A lysine projected from a helix of the target, a DUF1840 domain-containing protein from Burkholderiales, and both chains of the starting antibody Fv converged on it. All structures here were predicted and all outcomes scored from them; nothing was measured.

Target sequence: MLYKFKSKATGDLIMLEPQGRQILQIMGKEPSAKGIVLASEMPQAIKALQEAVVREEAELEAAQQATQDQAAQETAHKSSAHHISLRQRVVPFIDMLQRAHAENVDVVWGV

Starting Fv: VH: QVQLVQSGAEVKKPGASVKVSCKASGYTFSRYAYNWVRQAPGQGLEWMGWITVLVGFSDYAQKVQGRVTMTADTSTSTAYMDLRSLRSDDTAVYYCARERRKWDPSDPEVWGQGTTVTVSS VL: DIVMTQTPLSLSVTPGQPASISCKSSQSLVNSNGKTLLYWYLQKPGQPPQLLIYEASNRASGVPDRFSGSGSGTDFTLKISRVEAEDVGIYYCMQTLQIPYTFGQGTKVEIK

Co-folded model of the target and the binder:
């Protein structure tokens, strides 16, 4: 199943369900089949998404520093390389939110 | 050790611009958001806007929209606030403030010392 | 914009006595996560503001336990159980639910 995020300000943004659920949860939204991010909510949503990226990257760096061994570094690298990273998903989503907020229009999904 | 140091006081004429700097030390600059807040003489606090450095997002209070630009330079760990078309009611102390991390209860909110900007003819 | 209204605007307190400051918002400060985005600051004379209370009731790191915040929705209170000389200054409430972030007018606390 896919999430398809839409706004009048941008083209559509499509992602796999697990990745879309994570984005929604970070923004404090119910990961339901339908929903909305109001233009007024977007500044706080953008901040939450950046904070989640910062947290994930800090945790990866701390894990690498704590062990300083090949196995830990390979695990951290493999985890990062095995799937699309949170940063890679968050940046385009934040761009969508920034453009929608500037035009005072909402972002929706499941419609 | 964690601190924000702002640029020195400025005296400007109406119509000029001012660019206030806010240099971070003792931590990873790019992993925080920064607010700019001003305080006119004898008055309360007024939020002007913010910047989130990692993704490069800034947003401003409507009152200063169109006259202000907030930027960051990661190579120098410095946030900037550029206020243009200055008026006498822009006379204030300008503060930068680093937000705390929500997931770290020991991570403090940090304020710069303030920069006095005086706009007079 | 969310209007933040503080009362009183000035307090004169005998050392060792309690103080209470009210802050009212023009709309609820509860976000979609159930967090109350209300903050309290103290600005001591000649200093930048310092955070005392975040999310209505949590003391910031290093803030003495004589400071407490309470309230939800639109009505909030900062209490100082025993005012000390170092507590003088101007107290501000602030909301971060919506841009622009807005402060109350301030409450000046003095020792009499």
């Amino acid at each position: 199943m896919l999430y398809k995020f839409k706004s009048k300000a941008t083209g559509d943004l499509i992602m796999l369900e697990p990745q879309g659920r994570q984005i929604l949860q970070i923004m404090g939204k119910e990961p339901s089949a339908k929903g909305i991010v109001l233009a007024s909510e977007m500044p706080q949503a953008i901040k939450a998404l950046q904070e989640a990226v910062v947290r994930e990257e800090a945790e990866l760096e701390a894990a690498q520093q704590a062990t300083q061994d090949q196995a830990a570094q390979e695990t951290a690298h493999k985890s990062s390389a095995h799937h699309i990273s949170l940063r890679q998903r968050v940046v385009p989503f934040i761009d969508m939110l920034q453009r929608a907020h500037a035009e005072n229009v909402d972002v929706v999904w499941g419609v | 050790q964690v601190q924000l140091v702002q640029s020195g006081a400025e005296v400007k004429k109406p119509g000029a611009s001012v660019k206030v700097s806010c240099k971070a030390s003792g931590y990873t600059f790019s992993r925080y958001a920064y607010n700019w807040v001003r305080q006119a003489p004898g008055q309360g606090l007024e939020w002007m806007g913010w910047i989130t450095v990692l993704v490069g997002f800034s947003d401003y209070a409507q009152k200063v929209q169109g006259r202000v630009t907030m930027t960051a330079d990661t190579s120098t760990s410095t946030a900037y606030m550029d206020l243009r078309s200055l008026r006498s009611d822009d006379t204030a102390v300008y503060y930068c403030a680093r937000e705390r991390r929500k997931w770290d209860p020991s991570d403090p909110e940090v304020w710069g010392q303030g920069t006095t900007v005086t706009v007079s003819s | 914009d969310i209007v933040m209204t503080q009362t009183p605007l000035s307090l004169s307190v005998t050392p060792g006595q309690p103080a209470s400051i009210s802050c009212k918002s023009s709309q609820s400060l509860v976000n979609s996560n159930g967090k109350t985005l209300l903050y309290w600051y103290l600005q001591k004379p000649g200093q930048p503001p310092q955070l005392l209370i975040y999310e209505a009731s949590n003391r910031a790191s290093g803030v003495p336990d004589r400071f407490s915040g309470s309230g939800s929705g639109t009505d909030f209170t900062l209490k100082i159980s025993r005012v000390e000389a170092e507590d003088v200054g101007i107290y501000y409430c602030m909301q971060t639910l919506q841009i622009p972030y807005t402060f109350g007018q301030g409450t000046k606390v003095e020792i009499k």

Antibody residues carry the prefix H: (heavy) or L: (light) and are numbered sequentially along each chain; target residues have no prefix. The lysine, K47, formed a salt bridge with H:E99, hydrogen-bonded to L:Y101 and lay against H:W50. Around it, CDR-H2 covered P43, I46, Q50, V53, R87, I94 and Q98, CDR-H3 met E51, V54 and R55, and CDR-H1 reached V54 and E61. The light chain also touched G28, P43 and Q44. Each mutant was built from and compared with the reference, the best design up to that point.

## Mutant 1: H:W50Y

H:W50Y, in CDR-H2, was predicted to be neutral and was not kept. Tryptophan had rested against P43 and K47. Tyrosine preserved the K47 contact and hydrogen-bonded to the P43 backbone, so a smaller aromatic ring with a hydroxyl apparently served as well.

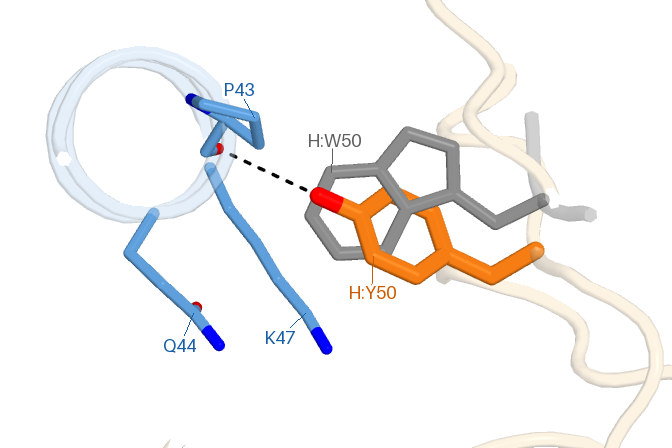
H:W50Y beside P43, Q44 and K47, with the old side chain gray, the new one orange and target residues blue. The close-ups each come from a single predicted structure, whose polar contacts are dashed; only those that persist from model to model count as bonds in the text.

## Mutant 2: H:W50V

H:W50V gave a large predicted loss, and the complex could not be modelled with confidence. Short, branched valine probably lacked the reach and flat face that tryptophan and tyrosine had offered to P43 and K47.

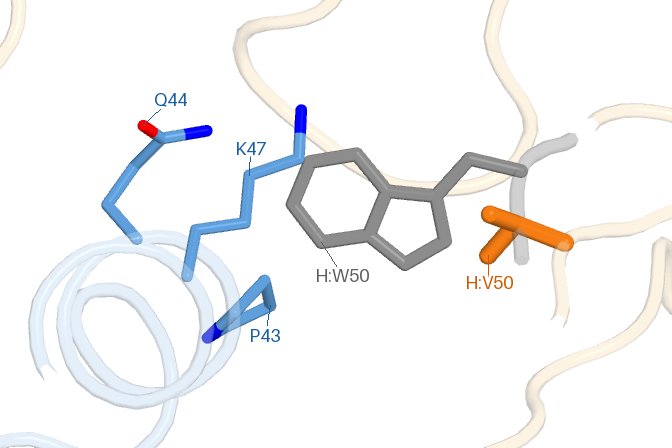
H:W50V with target residues P43, Q44 and K47.

## Mutant 3: H:V53A

H:V53A, also in CDR-H2, was predicted to be strongly deleterious. The valine had only grazed Q50, yet the mutant had no reliable placement on the target. Contacts did not explain this; the valine may have supported the shape of its loop.

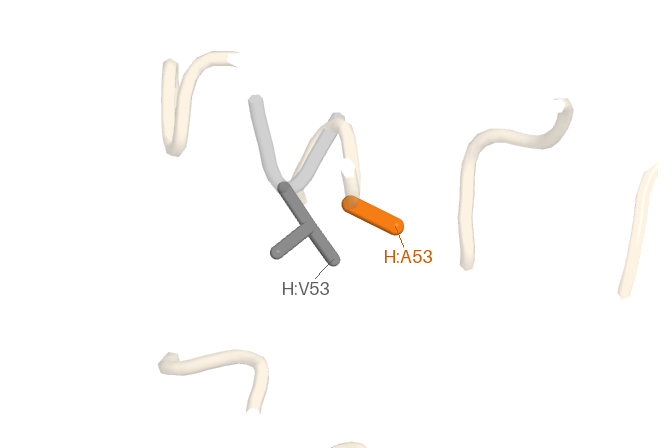
H:V53A, with no target residue near enough to be drawn.

## Mutant 4: H:W103D

The CDR-H3 mutant H:W103D was inferior by the score, and its binding mode was uncertain. Tryptophan had spread across E51, V54 and R55. Aspartate would cover far less of that surface and bring a negative charge near E51, either of which could have hurt.

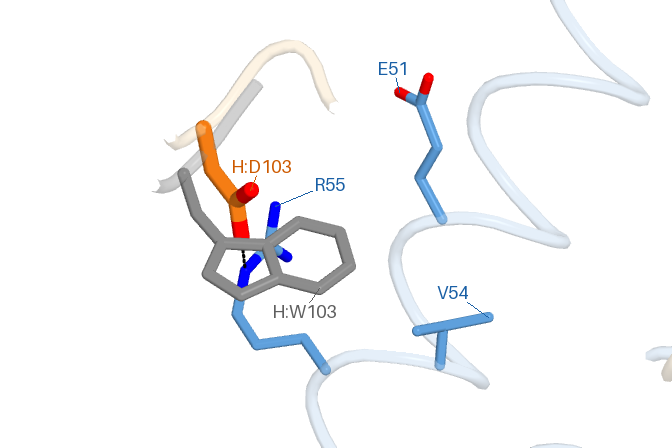
H:W103D next to target residues E51, V54 and R55.

## Mutant 5: H:K102H

One position earlier, H:K102H was predicted to be very harmful. Lysine had lain against E51, whereas histidine yielded no dependable complex. Being shorter and mostly uncharged, histidine was plausibly a poorer partner for that acidic residue.

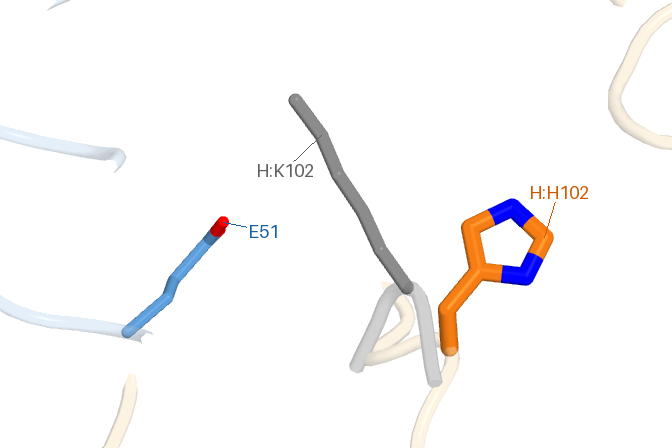
H:K102H and the target's E51.

## Mutant 6: L:T96Y

L:T96Y, in CDR-L3, was predicted to be harmless, and the reference stayed the same. Tyrosine retained the backbone hydrogen bond to Q44 and added both packing and a hydrogen bond with K47. More contacts did not translate into a better outcome, perhaps because K47 already had several partners.

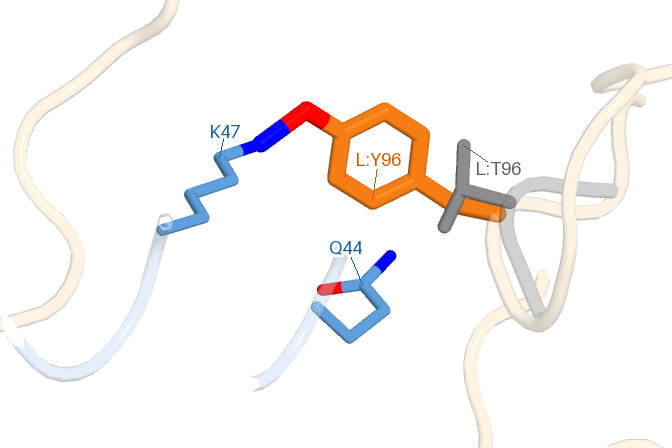
L:T96Y near target residues Q44 and K47.

## Mutant 7: H:V55S

A large predicted loss followed H:V55S in CDR-H2. Valine had touched I94 while its backbone hydrogen-bonded to Q50; the mutant could not be placed reliably. Serine has the same backbone groups, so the likelier cause was removal of a nonpolar side chain from beside the hydrophobic I94.

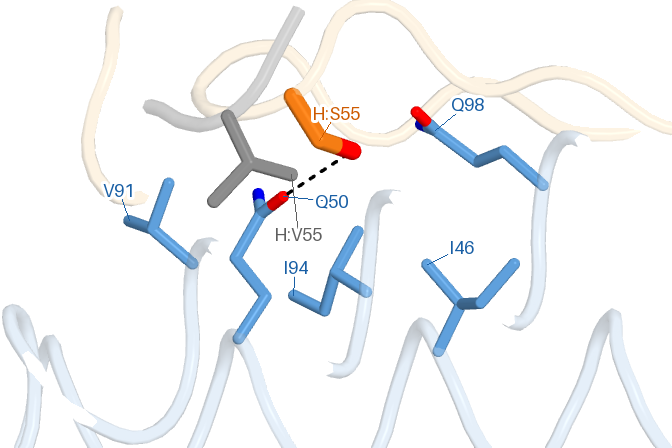
H:V55S among target residues I46, Q50, V91, I94 and Q98.

## Mutant 8: H:E99N

H:E99N, in CDR-H3, was far inferior by the score, with no trustworthy model of the complex. Glutamate had paired with K47 while sitting near the similarly charged E51. Neutral asparagine would remove both the salt bridge and the repulsion, and the result suggested that the bridge mattered more.

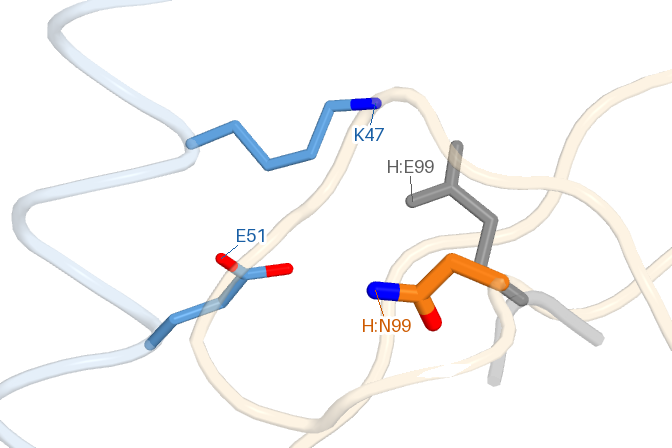
H:E99N laid onto the reference pose, with target residues K47 and E51.

## Mutant 9: H:L54S

The CDR-H2 mutation H:L54S was predicted to be deleterious. Leucine had nestled against Q50, V53 and R87, and with serine the binding geometry was unresolved. A small polar side chain presumably could not fill the same space.

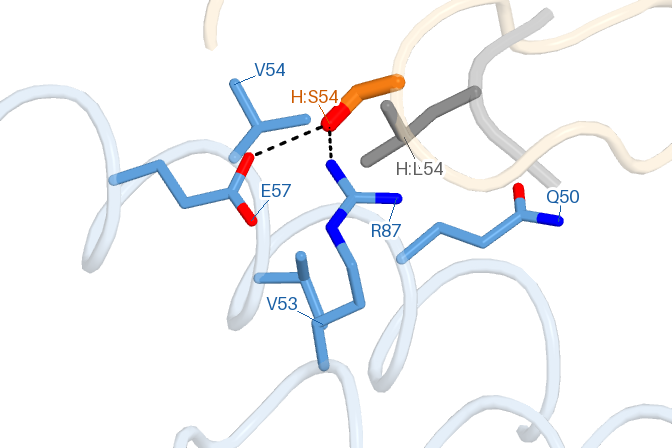
H:L54S with target residues Q50, V53, V54, E57 and R87.

## Mutant 10: H:R31L

H:R31L, in CDR-H1, brought neither a predicted gain nor a loss and was set aside. Arginine had contacted V54 and formed a salt bridge with E61; leucine merely brushed V54, E57 and E61. Elsewhere, H:L54 exchanged its Q50 contact for V54, H:V55 lost its backbone bond to Q50, and H:W103 lost its packing against E51. The E61 salt bridge thus appeared dispensable.

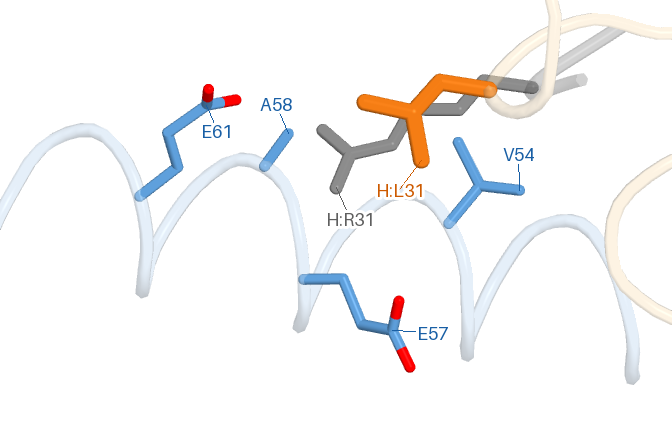
H:R31L facing target residues V54, E57, A58 and E61.

## Mutant 11: H:E99D

H:E99D was predicted to be neutral, so glutamate remained. Aspartate kept the salt bridge to K47 as well as the proximity to E51. Together with the similarly sized asparagine, this implied that negative charge counted for more than length here.

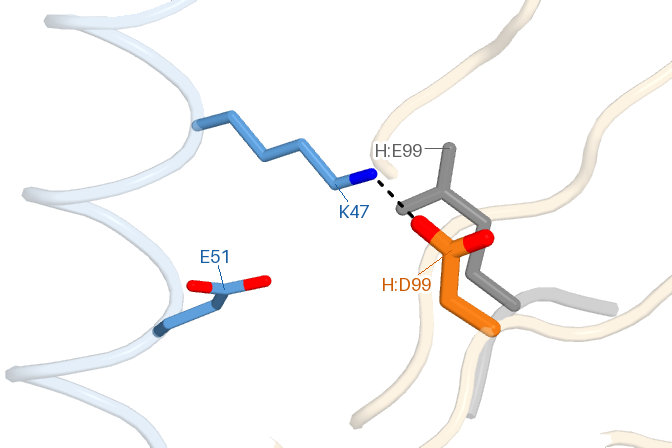
H:E99D beside target residues K47 and E51.

## Mutant 12: H:L54D

H:L54D was predicted to be strongly harmful and produced no credible bound arrangement. Like serine, aspartate lacked leucine's nonpolar bulk for Q50, V53 and R87. The cost of stripping water from a charged group may explain the larger loss, despite the nearby positive R87.

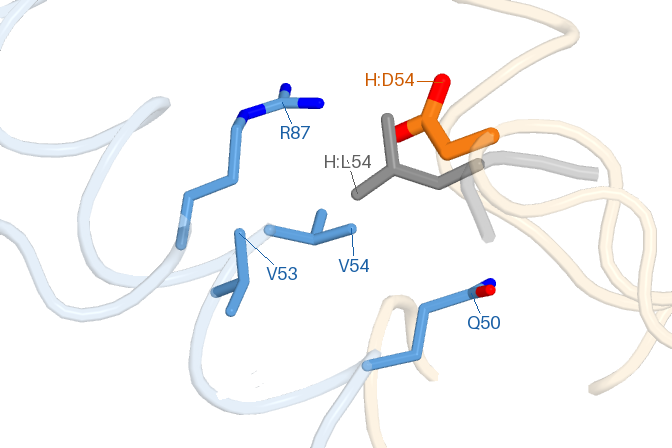
H:L54D superimposed on the reference pose, with target residues Q50, V53, V54 and R87.

## Mutant 13: L:I99T

L:I99T, in CDR-L3, was predicted to be beneficial, and this mutant became the reference. Isoleucine had pressed against P43, which threonine only skimmed. Meanwhile H:D59 gained contact with P43, and L:Y101 with Q44. The smaller side chain may have let its neighbours settle closer to the target.

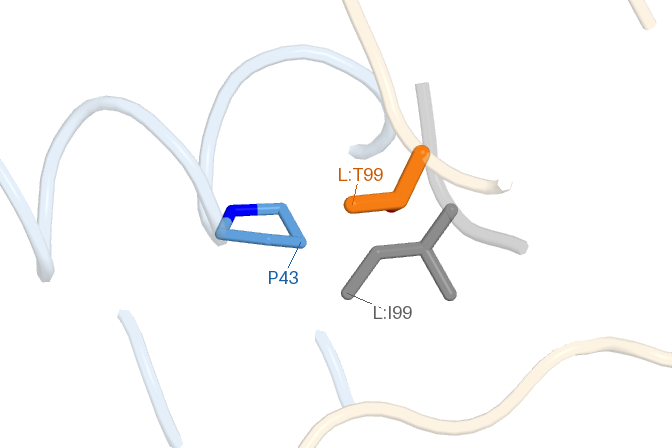
L:I99T next to the target's P43.

## Mutant 14: H:W50E

H:W50E gave a predicted loss against the new reference. Glutamate lay along K47 and formed a salt bridge with it, but gave up tryptophan's contact with P43. At Q50, the hydrogen bond from H:T52 disappeared and one from the H:L54 backbone appeared. An added charge pair seemingly could not replace an aromatic residue that engaged both P43 and K47.

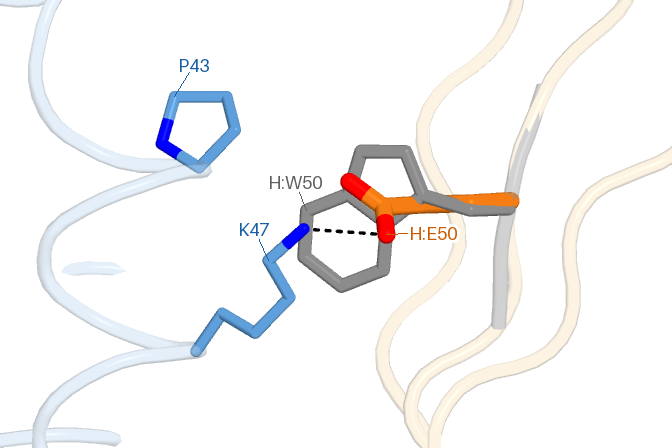
H:W50E with target residues P43 and K47.

## Mutant 15: H:R101L

H:R101L, in CDR-H3, was superior by the score and was carried forward with L:I99T. Arginine had made no consistent target contact, leucine only just reached V54, and L:Y101 lost its contact with Q44. These changes did not account for the gain; an effect on loop shape or local charge was possible.

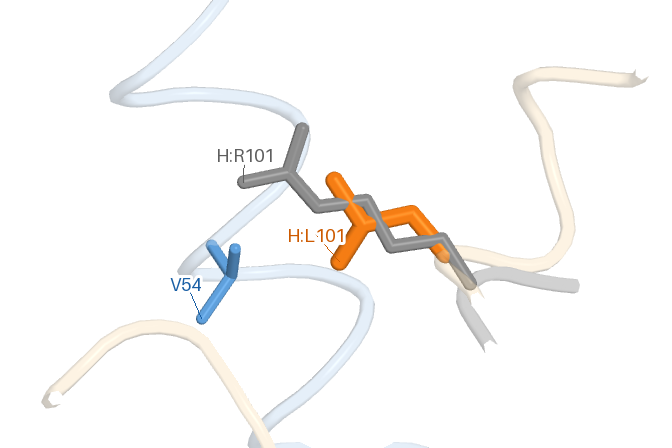
H:R101L near the target's V54.

## Mutant 16: H:T52L

H:T52L, in CDR-H2, yielded a predicted gain and joined the reference. Threonine had touched and hydrogen-bonded to Q50, whereas leucine leaned on I46 and K47. New backbone hydrogen bonds linked H:L54 to Q50 and H:V55 to Q98. Leucine probably suited the nonpolar surface of I46 and the K47 stem, while the loop backbone met the polar needs of Q50.

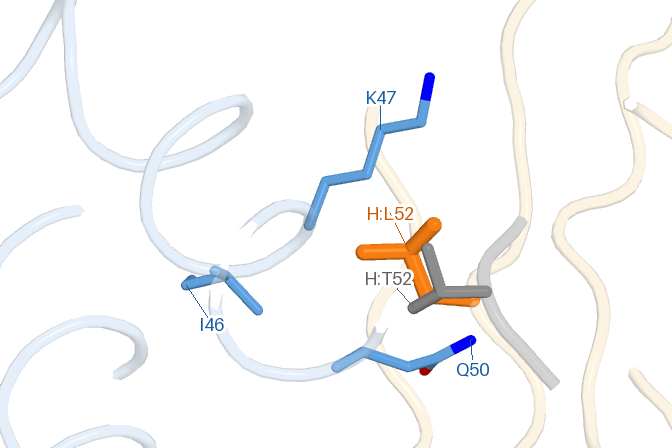
H:T52L among target residues I46, K47 and Q50.

## Mutant 17: L:L97S

L:L97S, in CDR-L3, was predicted to be neutral and was not adopted. In the reference, the leucine's backbone had hydrogen-bonded to Q44; serine made only glancing contact there. Neither that bond nor the leucine side chain seemed essential.

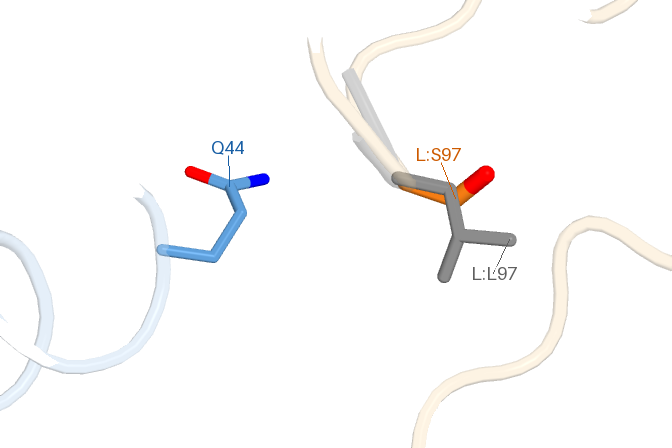
L:L97S and the target's Q44.

## The final design and what the target favored

The best design was L:I99T/H:R101L/H:T52L. It was far superior to the start by the score, and its interface was modelled with confidence.

Final Fv: VH: QVQLVQSGAEVKKPGASVKVSCKASGYTFSRYAYNWVRQAPGQGLEWMGWILVLVGFSDYAQKVQGRVTMTADTSTSTAYMDLRSLRSDDTAVYYCARERLKWDPSDPEVWGQGTTVTVSS VL: DIVMTQTPLSLSVTPGQPASISCKSSQSLVNSNGKTLLYWYLQKPGQPPQLLIYEASNRASGVPDRFSGSGSGTDFTLKISRVEAEDVGIYYCMQTLQTPYTFGQGTKVEIK

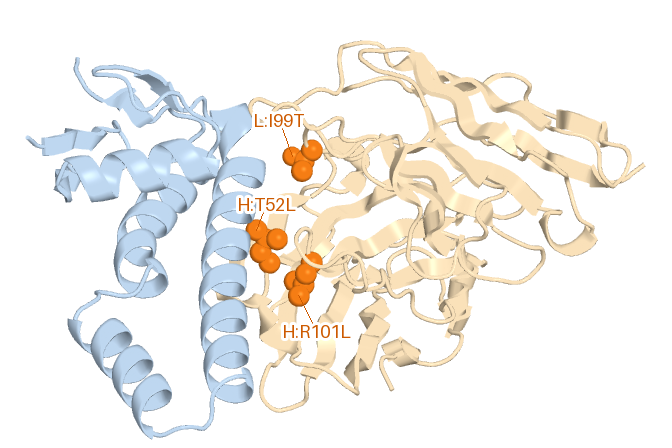
The whole final complex, with the target pale blue, the binder pale orange and side chains that differ from the start as orange spheres.

The predictions favored an interface carried mainly by CDR-H2 and CDR-H3. Around K47 they called for an acid at H:99, either glutamate or aspartate, and an aromatic residue at H:50, either tryptophan or tyrosine, that also reached P43. Further along the helix they preferred lysine at H:102, which formed a salt bridge with E51 in the final design, and the broad ring of H:W103 over E51, V54 and R55.

In CDR-H2 they favored aliphatic side chains: H:L52 against I46 and K47, H:L54 against V53 and R87, and H:V55 against I94, with the backbone supplying hydrogen bonds to Q50 and Q98. H:F57 covered P43, I46 and Q98 but was never varied. H:V53, H:L101 and L:T99 were each preferred to the one alternative compared, despite scant contact with the target, while H:31, L:96 and L:97 each tolerated a very different residue.

The changes to avoid, by these predictions, were small or polar replacements for the aliphatic residues at H:53 to H:55, loss of the rings at H:50 and H:103, and removal of the charges facing K47 and E51.